Client: An exposed valine on an edge strand sits amid the site on this exosome protein from Metallosphaera. The target is: MKVNKLVASIFSYSTESEQKVVQSLNSLLGNIEGLNVIETKVTGHYGDPILTYRVELEGKQATAVTERIISKLDKGDIVFLLSTLESRSQGNRIYLRIDKQELISRNRVVLKDGEDVIKITISLKDDIAKFREVLRQIASGNLYT

The starting minibinder is: QEVFTLPGMRIKRIDVDFDEPLDGPELDDLSDAELISLLEDYLFYMEEYGEDGEAYDAIYEFYRRRRAQ

A model of the two together, with the target as the first chain:
């Protein structure tokens, strides 16, 4: 399976350590040296500032990071992703949501629907069927019966 | 626009006031990735606080025109 682009995005709440948030994002991606991160911050009249960290990876690096993330999901999450793939994809793009607090607090990669997540967008170079086959192989574990 | 480092990372900071929208030259200096990230922050702010979207609309229209080139 070949990936053209991977985008990772995470909100940071005002009560969180910004360094922990962005360091946890990089740990998910494989502790990339010299990682380029976009931080955008919008401040208005009311409420806390809205703060987001965004990373875009391309080519072989995007493929490697995609494989890394998938390899860290437990078998239950792989089966869940496989069974819901159509609702989490559009064309050759796959949308994953990773539990932010599980990553920050326990260094675990766990799928989570809803809010307070890391949003991962994977733009495949190949047909989505190749990604689906990778999930099937992982779910079977070569111990398929 | 600022660039700074944490261990192993280079962070480019784009810090804006919701009430003081970016002008044309400032928008020209932003990459597509930066515009998208900024649009996401504006959208979240508008949804949380019920604010008007004039600055959002201006950024979105600029992004859309640049993508069409």
């Amino acid at each position: 399976m070949k990936v053209n682009k991977l985008v990772a995005s995470i909100f940071s709440y005002s009560t969180e350590s910004e360094q922990k948030v962005v360091q946890s994002l990089n740990s998910l991606l494989g502790n990339i040296e010299g990682l380029n991160v976009i931080e955008t911050k919008v401040t208005g009249h009311y409420g806390d500032p809205i703060l987001t960290y965004r990373v875009e990876l391309e080519g072989k690096q995007a493929t490697a990071v995609t494989e890394r993330i998938i390899s860290k999901l437990d078998k239950g999450d792989i089966v869940f992703l496989l069974s819901t793939l159509e609702s989490r994809s559009q064309g050759n793009r796959i949308y994953l949501r990773i539990d932010k607090q599980e990553l920050i607090s326990r260094n675990r990669v766990v799928l989570k629907d809803g809010e307070d997540v890391i949003k991962i967008t994977i733009s495949l170079k190949d047909d989505i069927a190749k990604f689906r086959e990778v999930l099937r192989q992982i779910a079977s574990g070569n111990l398929y019966t | 626009q600022e660039v700074f480092t944490l261990p192993g990372m280079r962070i480019k900071r784009i810090d804006v006031d919701f009430d003081e929208p970016l002008d044309g030259p400032e928008l020209d200096d932003l990459s597509d990735a930066e515009l998208i990230s900024l649009l996401e922050d504006y959208l979240f702010y508008m949804e949380e606080y019920g604010e008007d979207g004039e600055a959002y609309d201006a950024i979105y229209e600029f992004y859309r025109r640049r993508r069409a080139q």

How do we judge changes?

Consultant: All structures and binding verdicts here come from computation, not experiment. We compare each variant with the best design so far, the reference. Initially, the binder's second strand pairs with the target's edge strand, and its second helix lies across the sheet.

Client: What about alanine in place of the binder's Phe18 and tryptophan in place of Phe44?

Consultant: Phe18 touches target Val42; Phe44 touches target Phe11 and Ile50. This is expected to reduce affinity. Trp44 reaches target Tyr13, but Ala18 and binder Val16 lose Val42, probably a costly uncovering.

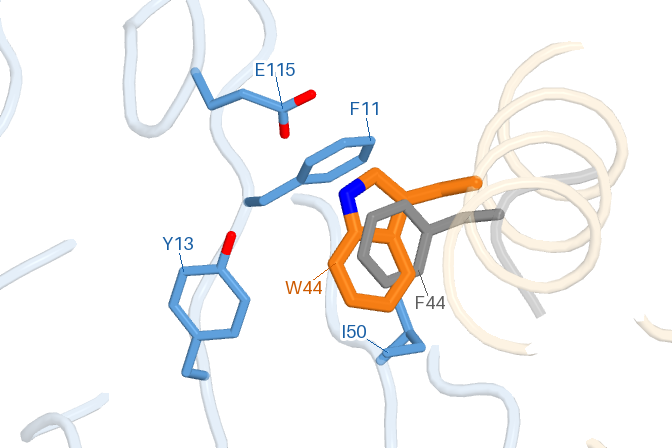
Tryptophan in place of Phe44 near target Phe11, Tyr13 and Ile50, with old side chains gray, new ones orange and target residues blue. Dashes in these pictures mark polar contacts in a single prediction; a bond that most other predictions lack is treated as absent in the text.

Client: Valine in place of Ile11, with arginine in place of Glu34?

Consultant: Ile11 rests against target Val22 and Val37, Glu34 against target Ile38. Expected affinity is sharply reduced. No reliable complex emerges, so the cause is unclear.

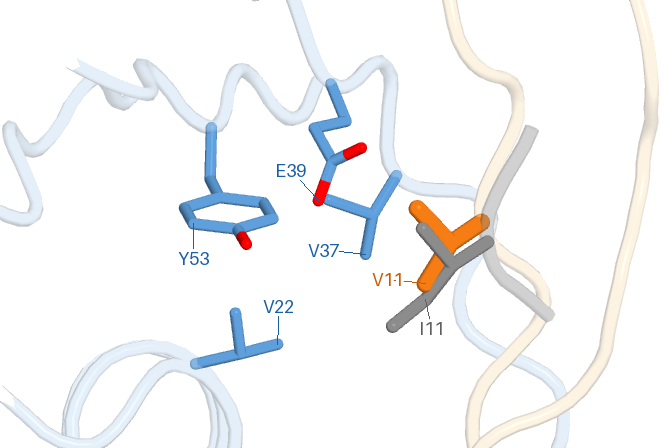
Valine in place of Ile11 near target Val22 and Val37.

Client: Alanine in place of Arg13 and glutamine in place of Glu51?

Consultant: Arg13 forms a salt bridge with target Glu39; Glu51 grazes target Tyr46. The pair is expected to reduce affinity greatly. Placement becomes uncertain, perhaps because alanine cannot pair with a charge.

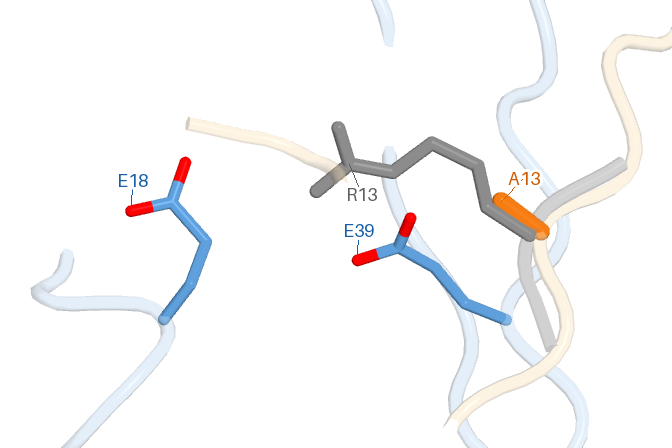
Alanine in place of Arg13 near target Glu18 and Glu39.

Client: Isoleucine in place of Tyr42, plus threonine in place of Tyr49?

Consultant: Tyr42 meets target Val42; Tyr49 lies against target Tyr46 and Gly47 and hydrogen-bonds to the Asp48 backbone. Reduced affinity is expected. The arrangement is unresolved, though shorter side chains may fall short of these partners.

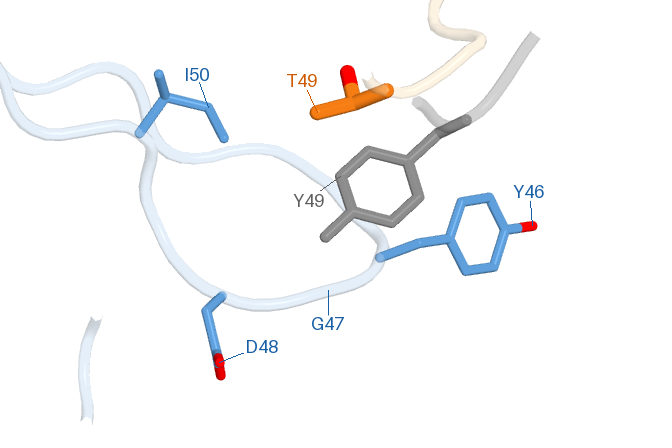
Threonine in place of Tyr49, overlaid on the reference pose, near target Tyr46, Gly47 and Asp48.

Client: Isoleucine in place of Phe18 and arginine in place of Glu51?

Consultant: The originals cover target Val42 and brush target Tyr46, respectively. Predicted affinity is much reduced. Without a dependable structure, neither change can be singled out.

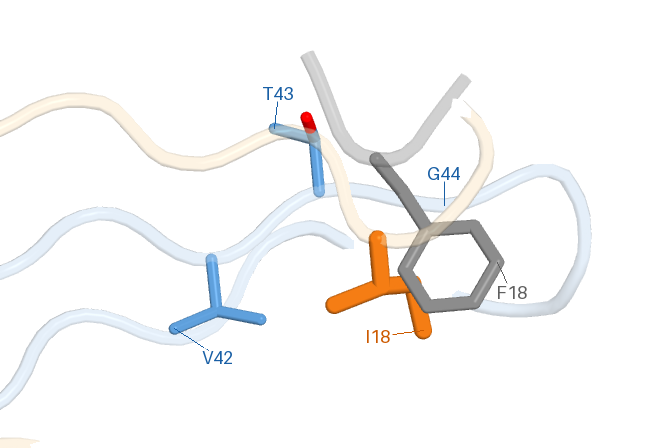
Isoleucine in place of Phe18 near target Val42 and Thr43.

Client: Phenylalanine in place of Met9, with alanine in place of Pro25?

Consultant: Met9 nestles among target Val22, Gln23, Asn26 and Leu35; Pro25 has no lasting target contact. This variant is expected to enhance affinity and becomes the reference. Phe9 keeps those partners, and its rigid ring may fill the space between helix and strand better. Ala25 stays off the interface but could help indirectly.

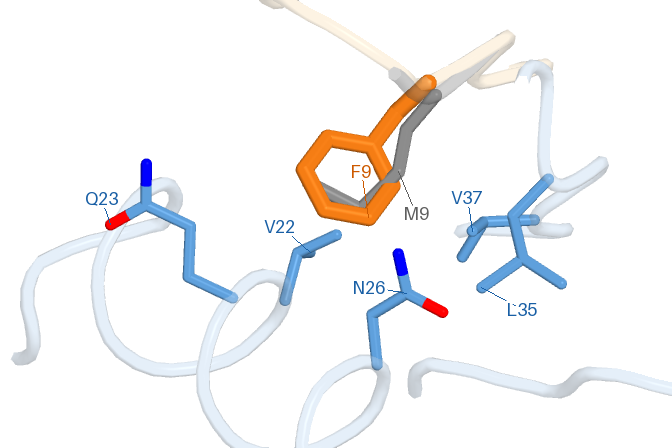
Phenylalanine in place of Met9 near target Val22, Gln23, Asn26 and Leu35.

Client: Tyrosine in place of Leu6 and aspartate in place of Glu51?

Consultant: Leu6 skims target Glu18 and Gln19, while Glu51 now leans on target Tyr46. We expect a large reduction in affinity. No trustworthy binding mode is available to explain it.

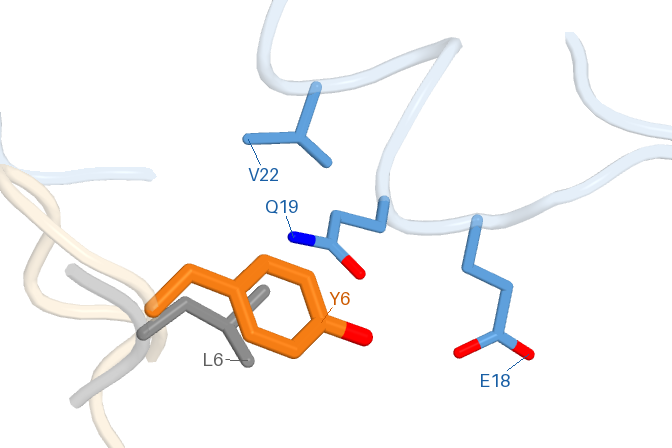
Tyrosine in place of Leu6 near target Glu18, Gln19 and Val22.

Client: Tyrosine in place of Phe44, plus tryptophan in place of Glu51?

Consultant: Phe44 contacts target Phe11 and Ile50, and Glu51 target Tyr46. Together the changes are expected to reduce affinity. Tyr44 adds target Tyr13. Trp51 moves onto target Val42 and Gly44, possibly displacing binder Val16 and Phe18, which both lose Val42.

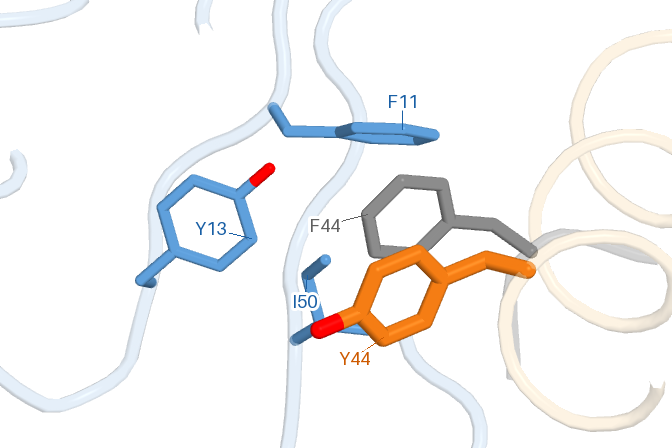
Tyrosine in place of Phe44 near target Phe11, Tyr13 and Ile50.

Client: Glutamate in place of Asp15 and arginine in place of Glu34?

Consultant: Asp15 adjoins target Lys41, and Glu34 target Ile38. Modelled affinity is steeply reduced, and docking is uncertain. Both Arg34 variants fare poorly, perhaps through repulsion from target Arg54, but neither isolates that change.

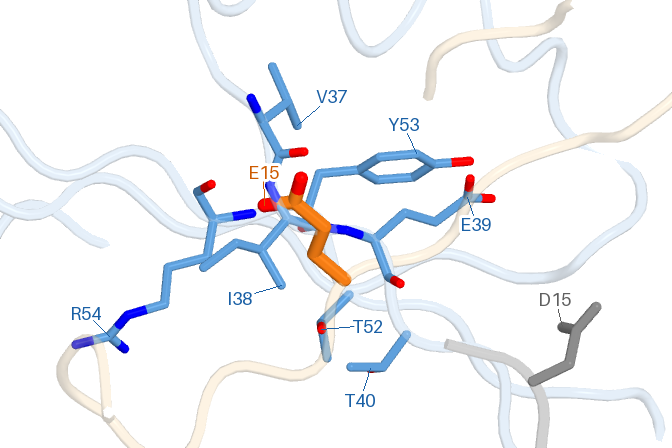
Glutamate in place of Asp15, overlaid on the reference pose, with target Ile38, Glu39 and Thr40.

Client: Valine in place of Leu6, with histidine in place of Phe9?

Consultant: Leu6 hardly reaches target Glu18 and Gln19; Phe9 sits by target Val22, Gln23, Asn26 and Leu35. This is expected to reduce affinity substantially. Val6 settles against Glu18 and Gln19. His9 hydrogen-bonds to Leu35's backbone but loses Gln23, and binder Gly8 loses its backbone bond to Leu35. A polar ring may suit this largely hydrophobic niche poorly.

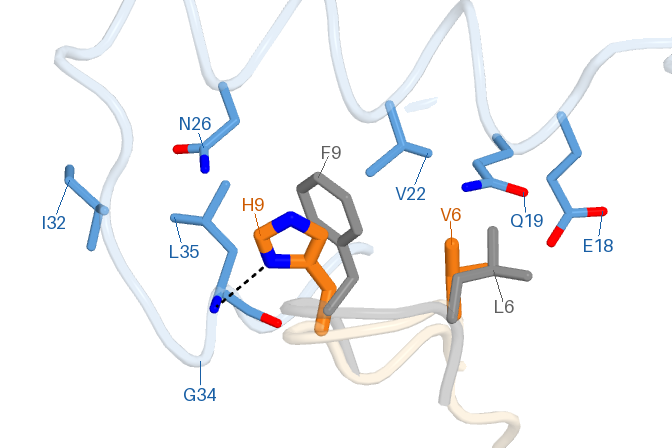
Histidine in place of Phe9 and valine in place of Leu6 near target Gln19, Val22, Asn26 and Leu35.

Client: Isoleucine in place of Phe9 and tryptophan in place of Lys12?

Consultant: Phe9 occupies that same niche; Lys12 pairs through its backbone with target Val37 and Glu39. Expected affinity is heavily reduced. The complex is poorly defined, so either branching or added bulk could be responsible.

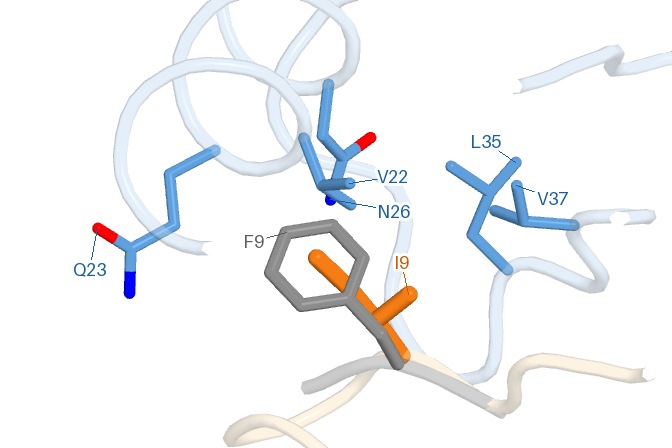
Isoleucine in place of Phe9 near target Val22, Asn26 and Leu35.

Client: Aspartate in place of Phe4, plus isoleucine in place of Tyr49?

Consultant: Phe4 touches target Glu18. Tyr49 contacts target Gly47, Asp48 and Ile50, bonding to Asp48's backbone. A major reduction in affinity is expected, with no clear pose. Aspartate might repel Glu18, and isoleucine lacks tyrosine's hydroxyl.

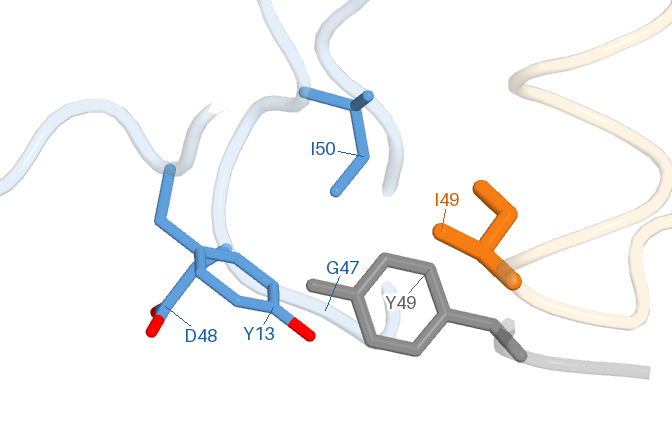
Isoleucine in place of Tyr49, overlaid on the reference pose, near target Gly47, Asp48 and Ile50.

Client: Lysine in place of Arg10 and threonine in place of Ser37?

Consultant: Arg10 makes backbone bonds with target Leu35 and Val37; Ser37 hydrogen-bonds to target Thr52 and touches Arg54. These changes are expected to reduce affinity markedly. Lys10 preserves the pairing. Thr37 contacts target Ile38, Thr52 and Arg54 without the hydrogen bond, and binder Glu40 and Asp41 lose target Phe11 and Ile50, respectively. The extra methyl may nudge the helix.

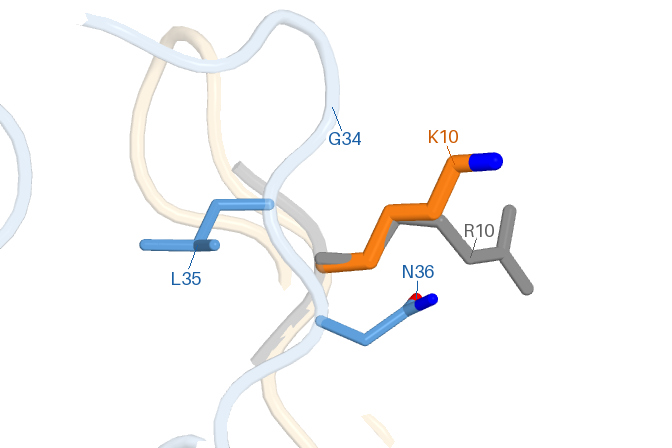
Lysine in place of Arg10 near target Gly34, Leu35 and Asn36.

Client: Proline in place of Glu40, with arginine in place of Tyr45?

Consultant: Glu40 touches target Phe11 and forms a salt bridge with Arg54. Tyr45 covers target Val42, Gly44 and Ile50, bonding to Gly44's backbone. Predicted affinity is severely reduced, and no convincing complex forms. Proline probably disrupts the helix, while arginine brings charge to a nonpolar patch.

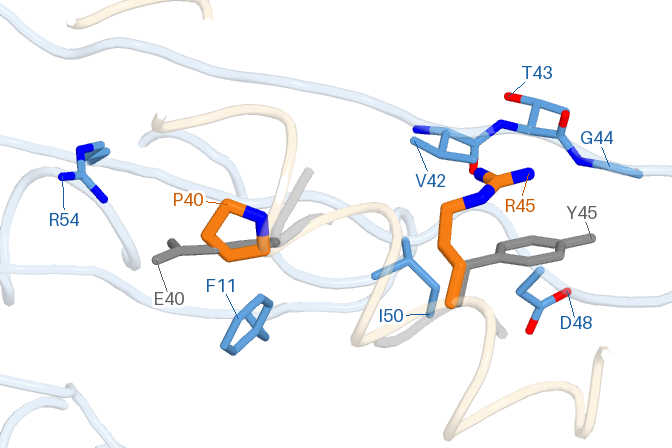
Proline in place of Glu40 and arginine in place of Tyr45, overlaid on the reference pose, near target Phe11, Val42, Ile50 and Arg54.

Client: Alanine in place of Ser37 and glutamate in place of Asp41?

Consultant: Ser37 bonds to target Thr52. Asp41 hydrogen-bonds to target Thr40 and touches Val42, Ile50, Leu51 and Thr52. The variant is expected to reduce affinity considerably. Ala37 has no hydroxyl to offer. Glu41 bonds to Thr52 but leaves Ile50 and Leu51, suggesting it is too long here.

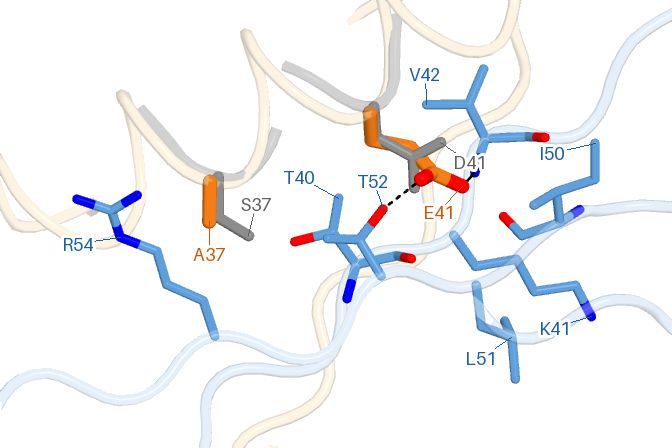
Glutamate in place of Asp41 and alanine in place of Ser37 near target Thr40, Val42, Thr52 and Arg54.

Client: Histidine in place of Phe18, plus asparagine in place of Asp41?

Consultant: Phe18 touches target Val42, and Asp41 spans target Thr40, Val42 and Ile50 through Thr52. Expected affinity is reduced. His18 retains Val42, while Asn41 bonds to Thr52 and the Thr40 and Ile50 backbones. Binder Ile14 and Val16 lose their packing on the target, which may outweigh those bonds.

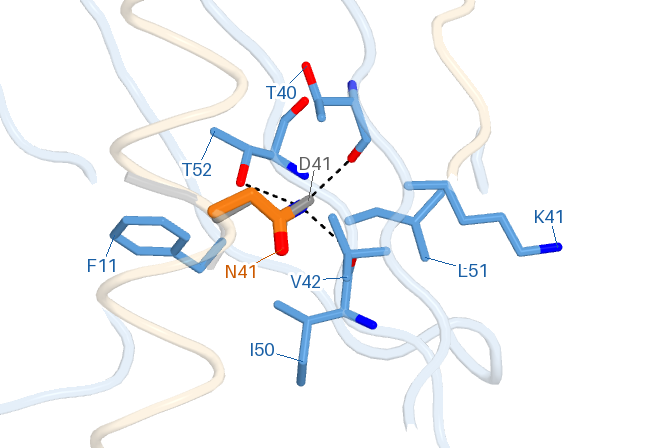
Asparagine in place of Asp41 near target Thr40, Ile50 and Thr52.

Client: Valine in place of Asp41 and glutamine in place of Phe44?

Consultant: Asp41 bonds to target Thr40 beside Val42 and Ile50; Phe44 lies on target Phe11 and Ile50. Enhanced affinity is expected, making this the reference. Val41 gives up the bond but keeps all the packing, plausibly sparing the cost of burying a charge. Gln44 retains both partners and hydrogen-bonds to target Tyr13. Either or both could contribute.

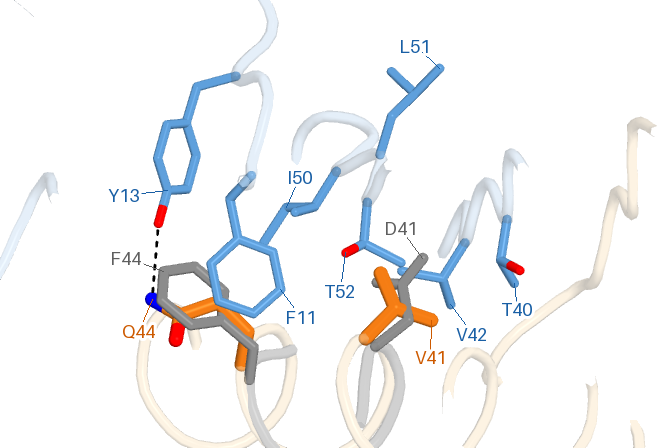
Valine in place of Asp41 and glutamine in place of Phe44 near target Tyr13, Thr40, Val42 and Ile50.

Client: Leucine in place of Pro7, with leucine in place of Ile36?

Consultant: Pro7 only brushes target Asn26; Ile36 rests on target Arg54. The pair is expected to enhance affinity and is carried forward. Leu7 reaches target Val22 and Gln23, probably extending hydrophobic coverage. Leu36 keeps Arg54 and may favor the binder's helix.

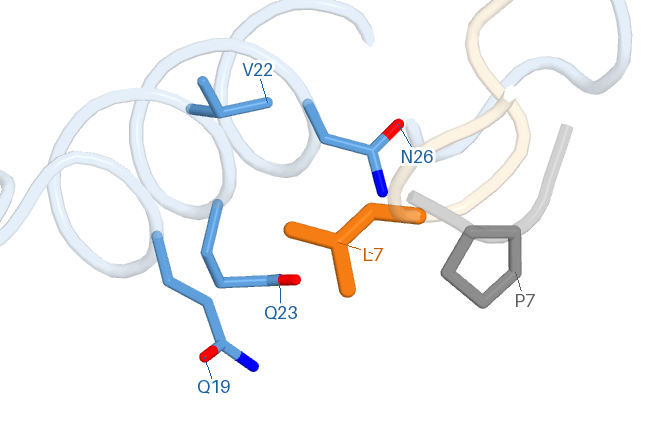
Leucine in place of Pro7 near target Val22, Gln23 and Asn26.

Client: Which design is best overall?

Consultant: That one, combining Leu7, Phe9, Ala25, Leu36, Val41 and Gln44, with greatly enhanced expected affinity over the start: QEVFTLLGFRIKRIDVDFDEPLDGAELDDLSDAELLSLLEVYLQYMEEYGEDGEAYDAIYEFYRRRRAQ

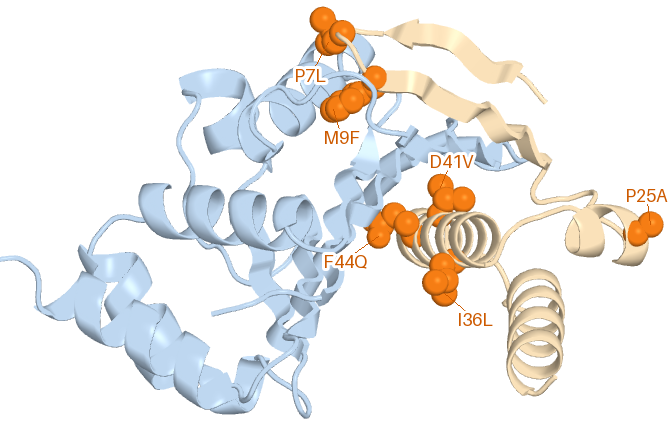
The final complex, with the target pale blue, the binder pale orange and changed side chains as orange spheres.

Client: What does this target want?

Consultant: The predictions favor a binder strand pairing along target Leu35 to Thr43, with Arg13 opposite target Glu39 and Phe18 over target Val42. Near target Val22, they favor hydrophobic Leu7 and Phe9. On the binder's helix, they favor small Ser37, acidic Glu40 for target Arg54, compact nonpolar Val41, polar Gln44 for target Tyr13, and tyrosines at 45 and 49 against the target's loop.

They disfavor uncovering target Val42, a long acid at binder position 41, arginine at 34 and proline within that helix. Because every change comes paired, these individual preferences remain inferences.